# Fitting a nanobody to the helical surface of ZapA

A helix is an awkward thing to grip. Its backbone is largely occupied with its own hydrogen bonds, so a binder mostly meets protruding side chains. At this site on the cell division protein ZapA, from an unclassified member of candidate division NC10, those side chains mix aromatic rings and aliphatic groups with amides and charges. The problem is to cover the greasy parts without stranding the polar ones away from water.

The target sequence: MTGQGDLVQVEIFGERYALRGLGGEDATYTKRVAHYVDQQIHEVAGGTAVLSIKMAVLASLNIADAFLQLEAWVKKEETAAAAKIQELEAELDTVIARKPSKGGPER

The starting nanobody: EVQLVESGGGLVQAGGSLRLSCVASGINIGLVLMAWYRQPPGNERDWVATILGGITLYADSVKGRFTVSRDNAKNTLYLQMNSLEPEDTATYYCWDRYSDIWGQGTLVTVSS

Predicted complex (target, then binder):
């Protein structure tokens, strides 16, 4: 099933849009994305009822900031995990090198 | 200057609950990615949970048992820990991505 030709109806800050399904996902995912955008616009609206370009830009900045913060944190966690694996490999090499001649060369 | 102060640790029986707090100053926790980590005795620090805005993420070992949350008015991060197991015994730290700073930690001991 492709997303081509399938439109998802969403409402963002009181306005309706017909959107092609995002990322090849079903309608549920596209509605989740729209809901998140709606929340971000409400965060900057300050009680204002009318959507403005300024509000959309501020919401976009908040979304971009959240993405960049999560990306940086994921990279930090990946680097830490890689360092831990290298440390464990080095400890294994040390243990193997320390083994006495109890392994019996015959058989 | 950013400061993070954890509290709420203690001794608890397996199956019990504790709520940890991390009071922050010098940052707005509502705008910054915050995380909880824990360090079991004799082991390295492990990730537990992350919060940014309405997004929460959990390590598999704590999903369904732990909940991270915040109170922006008190600039305080929380970790609600339910159904505690002896393997949850650790010093718990909050962490702030903005300054890459750690709190002093709070010890949680879960007895069998």

Every structure and outcome here is computed by a structure prediction model, and none is measured. Residues are numbered sequentially along each chain, not by an antibody scheme.

In the starting model, the nanobody's Leu33, Trp47, Thr50, Leu57 and Trp95 gather around ZapA's Trp73, while its Tyr37 hydrogen-bonds to the target's Trp73 and Glu77. Each design makes one mutation in the parent sequence, meaning the best sequence so far, and is compared with it.

## CDR1 beside ZapA's Gln69

V32I adds a methyl group to the nanobody's Val32, which only grazes the target's Gln69. Computed binding goes down sharply, and the model no longer places the nanobody with confidence. So slight a contact does not explain the loss, though the valine may help set the shape of the loop.

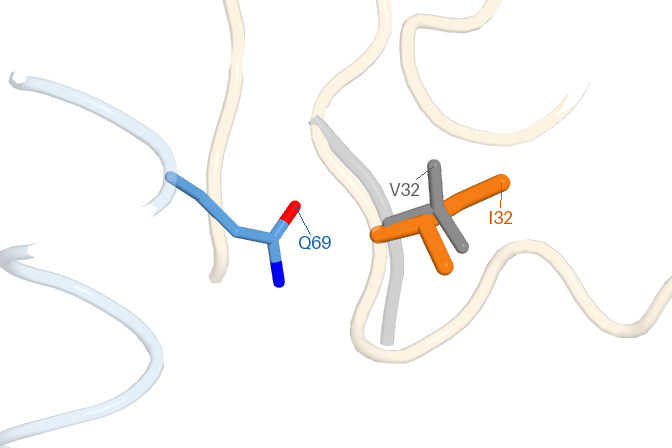
V32I overlaid on the parent's pose, with the old side chain in gray, the new one in orange and ZapA's Gln69 in blue. Dashes in these pictures mark polar contacts in a single prediction; some don't hold up in repeat predictions, and the text doesn't count them.

L33E puts a carboxylate in place of Leu33, which rests against ZapA's Leu70 and Trp73 and hydrogen-bonds through its backbone to Gln69. The design is far less likely to bind, by the model. No reliable complex emerges, probably because a charge is costly to bury against these hydrophobic neighbors.

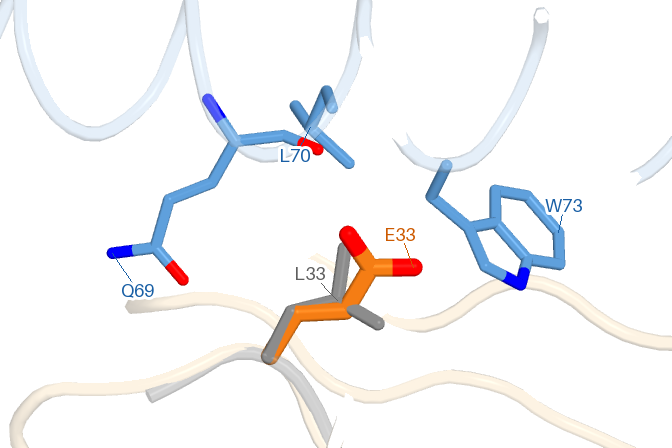
L33E laid onto the parent's pose beside ZapA's Gln69, Leu70 and Trp73.

L33G removes the same leucine's side chain altogether. Predicted affinity is much lower, and the binding mode becomes uncertain. Glycine could still offer the backbone hydrogen bond, which suggests that the side chain's packing matters, although added flexibility may also hurt.

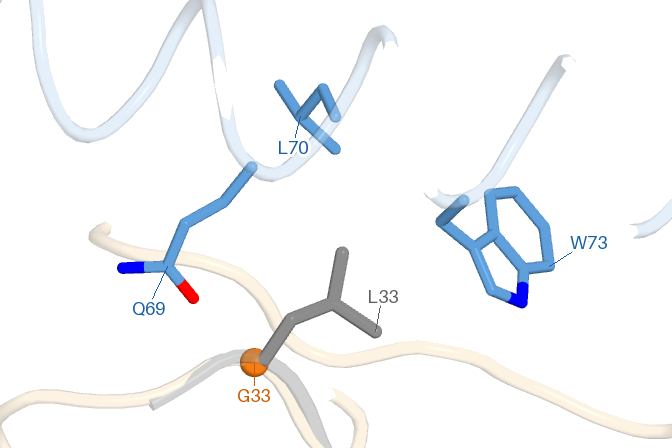
L33G superimposed on the parent's pose, with the target's Gln69, Leu70 and Trp73.

L31S gives a small polar side chain to position 31, where the nanobody's leucine holds ZapA's Gln69 through its backbone. Predicted binding is essentially unchanged, and the parent sequence stays. Serine makes the same hydrogen bond, so the leucine side chain seems to contribute little.

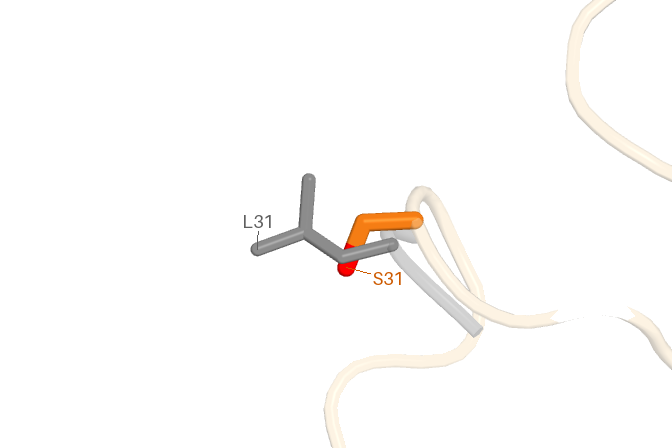
L31S in close-up, with no target residue near enough to be drawn.

V32L moves the branch point of the nanobody's Val32 outward and enlarges a residue that just brushes the target's Gln69. It underperforms badly in silico, leaving no trustworthy contacts to inspect. With both isoleucine and leucine disfavored, this spot may have room for little more than valine.

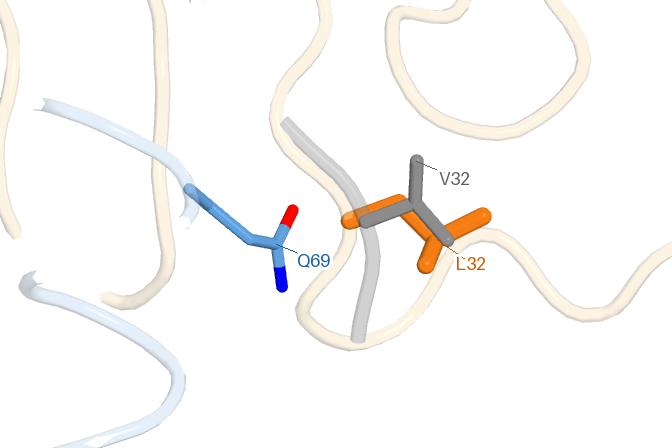
V32L overlaid on the parent's pose next to ZapA's Gln69.

## The three loops along ZapA's helix, from Ala66 to Trp73

L52F swaps in an aromatic ring for CDR2's Leu52, which lies against the target's Ala66, Gln69 and Leu70. Predicted binding is greatly reduced. The model cannot settle on a placement, plausibly because a rigid ring is too large to sit so close to the helix.

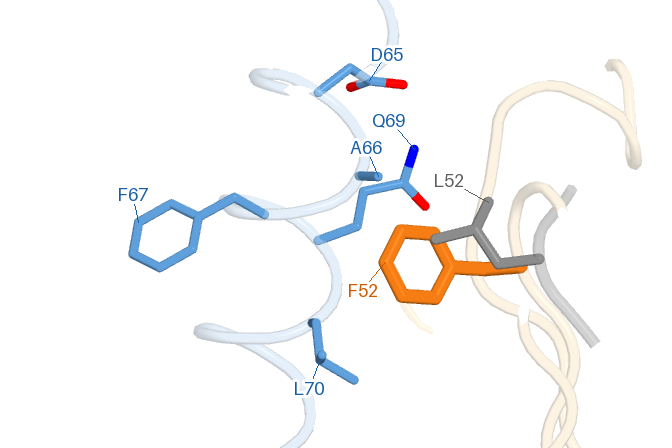
L52F with ZapA's Asp65, Ala66, Phe67, Gln69 and Leu70.

R97K keeps the positive charge of CDR3's Arg97, which lightly touches ZapA's Gln69, Ala72 and Trp73. Computed binding falls steeply, and the complex is no longer well defined. Charge alone is evidently not what the model responds to here, but these faint contacts do not account for the size of the drop.

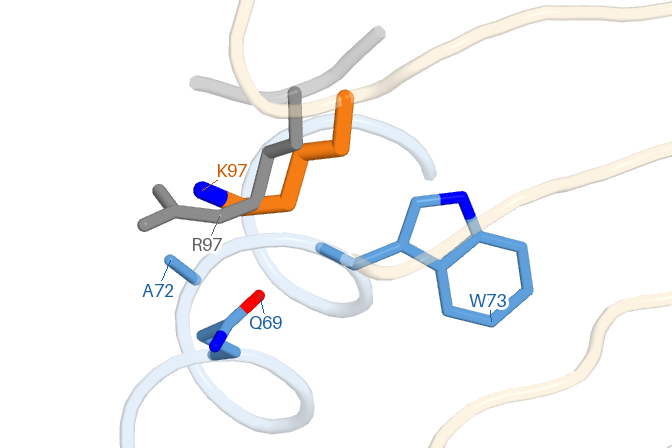
R97K beside the target's Gln69, Ala72 and Trp73.

T50S takes a methyl group from the nanobody's Thr50, one of the residues pressed against ZapA's Trp73. By the model, this design is much less likely to bind, and its position on the target is doubtful. Serine keeps the hydroxyl, so the methyl probably matters, either as packing surface or as a brace for the local structure.

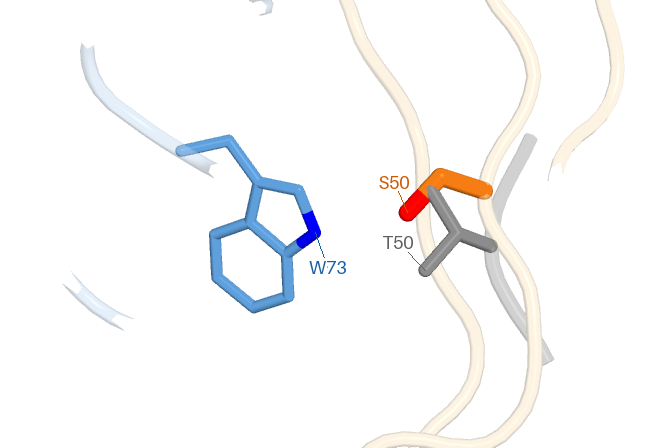
T50S next to ZapA's Trp73.

L33F offers an aromatic ring where the nanobody's Leu33 meets the target's Leu70 and Trp73. Predicted affinity is far lower. No convincing arrangement appears, suggesting that hydrophobicity is not enough and the side chain must also match the space.

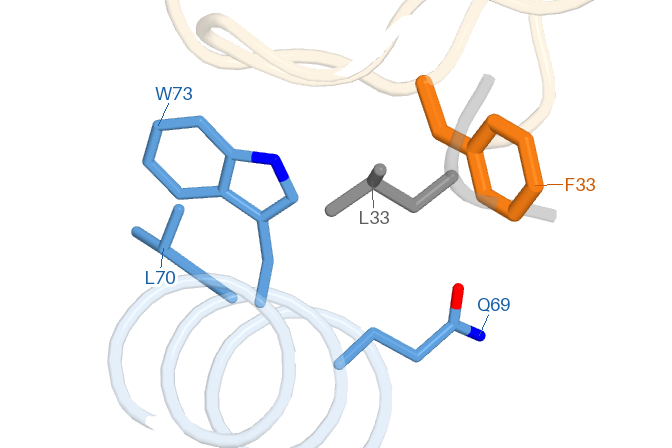
L33F with the target's Gln69, Leu70 and Trp73.

L52Q brings an amide to the spot where the nanobody's Leu52 covers ZapA's Ala66, Gln69 and Leu70. The design underperforms by a wide margin in silico and has no dependable docking geometry. A likely reason is that glutamine must shed water in a largely nonpolar patch, with little compensation.

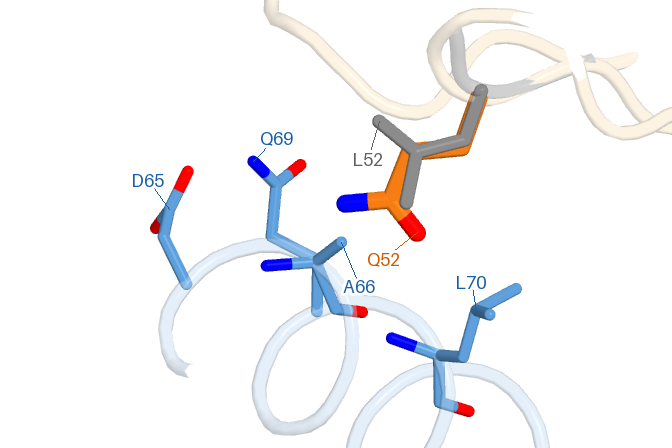
L52Q laid onto the parent's pose near ZapA's Asp65, Ala66, Gln69 and Leu70.

L33D replaces the leucine facing ZapA's Leu70 and Trp73 with an acid of roughly similar shape. Computed binding goes down heavily, and the model loses its hold on the complex. As with glutamate, burying a charge is the probable cost.

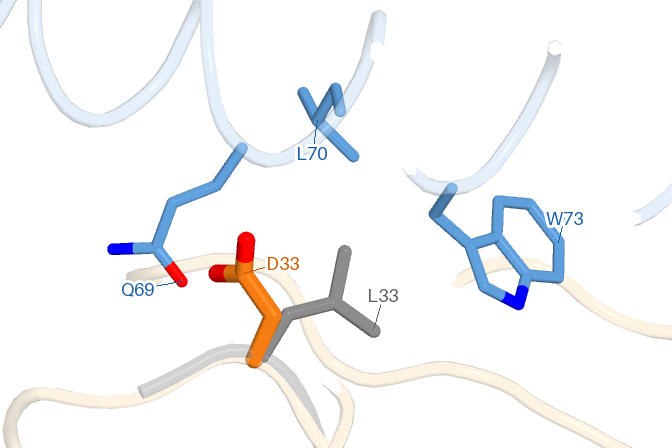
L33D superimposed on the parent's pose, with ZapA's Gln69, Leu70 and Trp73.

## The rim of the site, toward ZapA's Tyr36 and Gln40

I55W enlarges CDR2's Ile55, which skims the target's Tyr36 and Leu70. Predicted binding is severely reduced, with no clear placement for the nanobody. The indole may crowd the target or distort the loop, but the contacts cannot tell us which.

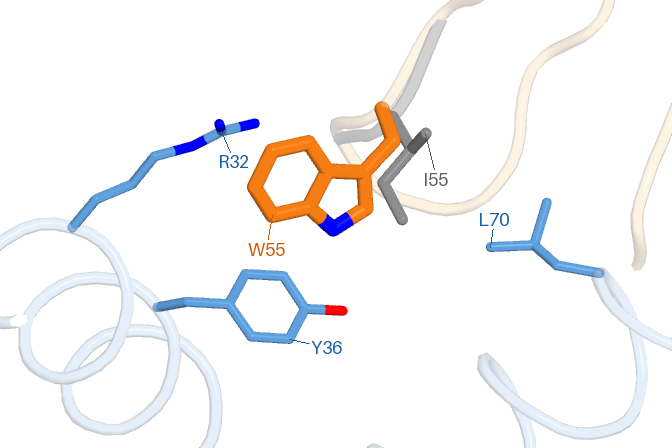
I55W overlaid on the parent's pose beside the target's Arg32, Tyr36 and Leu70.

L31W puts a tryptophan at the nanobody's Leu31, whose link to ZapA is the backbone hydrogen bond to Gln69. Predicted affinity is lower, and the docking becomes unreliable. A position that can do without its leucine may still lack room for a big ring.

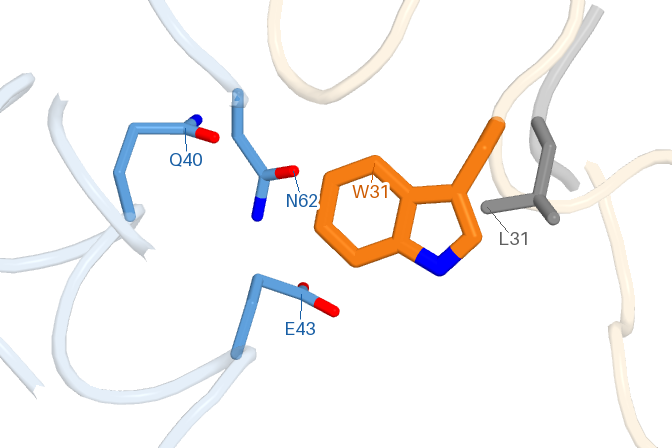
L31W with ZapA's Gln40, Glu43 and Asn62.

L31T tries a small, branched alcohol in place of that same leucine. Computed binding holds about level, so the starting nanobody remains the parent sequence. Threonine preserves the backbone bond to the target's Gln69, as serine does, which fits a position that works mainly through its main chain.

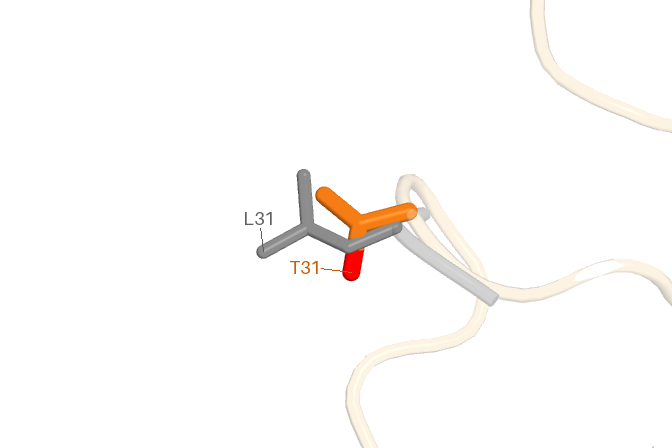
L31T in close-up, with no ZapA residue within drawing range.

G53N adds a side chain to CDR2's Gly53, which has no consistent contact with the target. Predicted binding is improved, and the mutation joins the parent sequence. Asn53 hydrogen-bonds to ZapA's Tyr36 and Gln40, reaches Tyr36 through its backbone as well, and rests against Ala66. The gain probably comes from extending the interface with a short amide, which can both donate and accept hydrogen bonds and so suits a nearby phenol and glutamine.

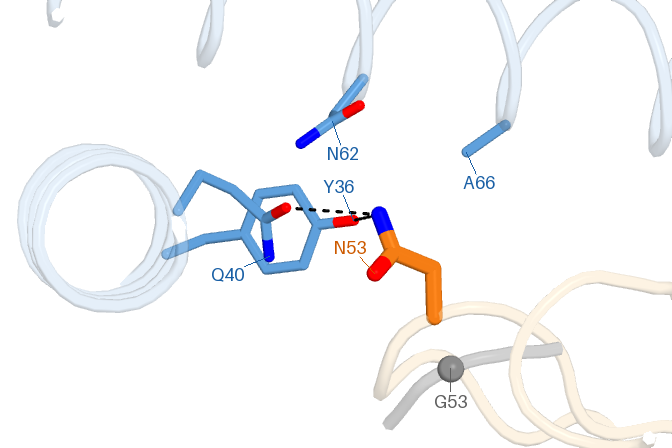
G53N among the target's Tyr36, Gln40, Asn62 and Ala66.

## CDR3 against the helix

R97Q exchanges a charge for a neutral amide at the nanobody's Arg97, which in the new parent sequence leans on ZapA's Gln69. The design outperforms its parent in silico, and R97Q is carried forward with G53N. Gln97 hydrogen-bonds to the backbone of the target's Gln69 and Trp73 and also lies against Trp73. Set beside the lysine result, obtained in an earlier background, this suggests that reach and hydrogen-bond geometry count for more than positive charge.

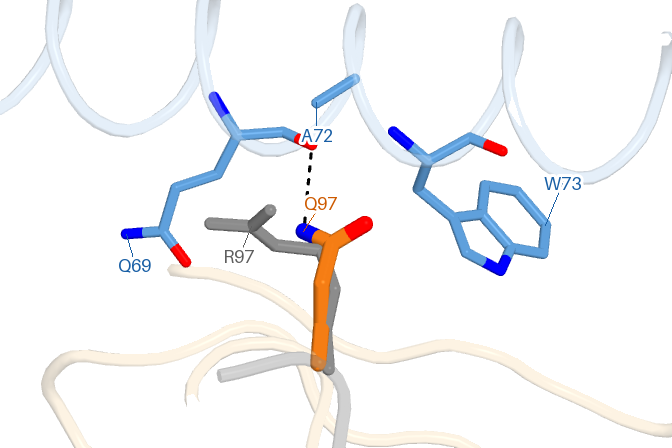
R97Q with ZapA's Gln69, Ala72 and Trp73.

Q97P replaces that glutamine, with its bonds to the target's backbone, by a proline. Computed binding goes down, so glutamine stays. Pro97 still touches ZapA's Trp73, but the hydrogen bonds are gone, and the nanobody's Trp95 loses its own contact with Trp73. Proline has no hydrogen to donate, and its constrained backbone may also shift the loop.

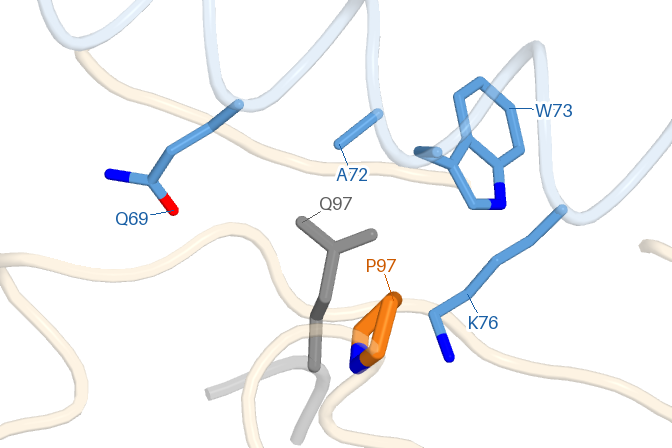
Q97P beside the target's Gln69, Ala72, Trp73 and Lys76.

## The aliphatic contacts around ZapA's Leu70

L33F returns, now on the G53N+R97Q background, where Leu33 still meets the target's Leu70 and Trp73 and bonds through its backbone to Gln69. The design is far less likely to bind, by the model, which again finds no credible complex. The added contacts elsewhere do not rescue it, consistent with a local misfit of the ring.

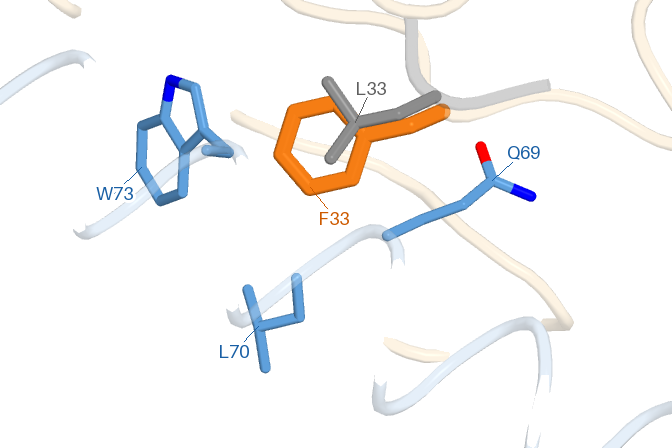
L33F in close-up with ZapA's Gln69, Leu70 and Trp73.

L52V shortens the nanobody's Leu52, still seated on the target's Ala66, Gln69 and Leu70. Predicted affinity is higher, and the mutation is kept. Val52 retains the same partners, and the nanobody's Leu33 now packs against ZapA's Gln69 too. A smaller nonpolar side chain may let the loops settle closer to the helix, which would also fit the poor showing of bulky phenylalanine and polar glutamine here.

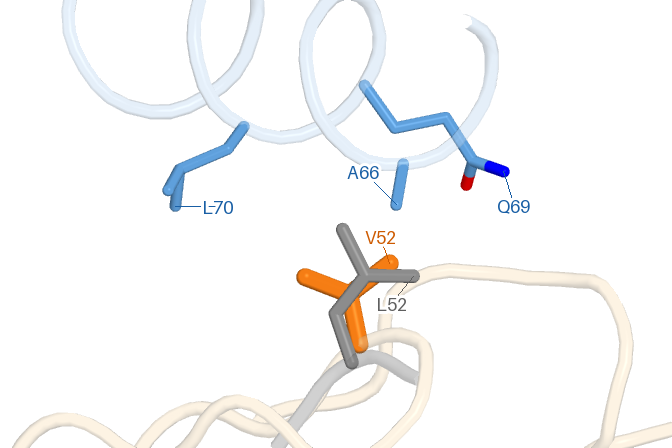
L52V with the target's Ala66, Gln69 and Leu70.

## The whole interface

The best design overall is L52V+G53N+R97Q. Its predicted binding is greatly improved over the starting nanobody's, although the model is only moderately confident in the interface.

Its sequence: EVQLVESGGGLVQAGGSLRLSCVASGINIGLVLMAWYRQPPGNERDWVATIVNGITLYADSVKGRFTVSRDNAKNTLYLQMNSLEPEDTATYYCWDQYSDIWGQGTLVTVSS

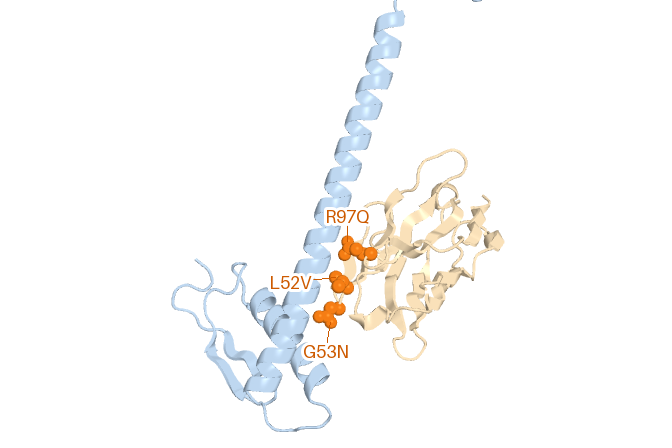
The final complex, with ZapA in pale blue, the nanobody in pale orange and the side chains changed by L52V+G53N+R97Q as orange spheres.

In this model the nanobody's Ile55 rests on ZapA's Tyr36. Its Glu44 forms a salt bridge with the target's Lys84, while remaining near the like charge of Glu87. Neither new contact can be assigned to a particular mutation.

## What ZapA asks of a binder

The predictions favor a closely fitted hydrophobic center. Around the target's Trp73 and Leu70, that means leucine at binder position 33 and threonine at 50. The binder's Tyr37, Trp47, Leu57 and Trp95 also engage Trp73, though no design tests them. Over the target's Ala66, Gln69 and Leu70, a compact aliphatic residue does best at position 52, with valine ahead of leucine.

At the edges, the model prefers neutral amides with partners in reach: asparagine at binder position 53 for ZapA's Tyr36 and Gln40, and glutamine at 97 for the helix backbone. Binder position 31 appears to act through its main chain and accepts leucine, serine or threonine.

In the binder, the predictions argue against acids, glycine or phenylalanine at 33, phenylalanine or glutamine at 52, tryptophan at 31 or 55, and lysine or proline at 97. They also favor leaving Val32 and Thr50 as they are, since at these positions a difference of one carbon is enough to cut computed binding sharply.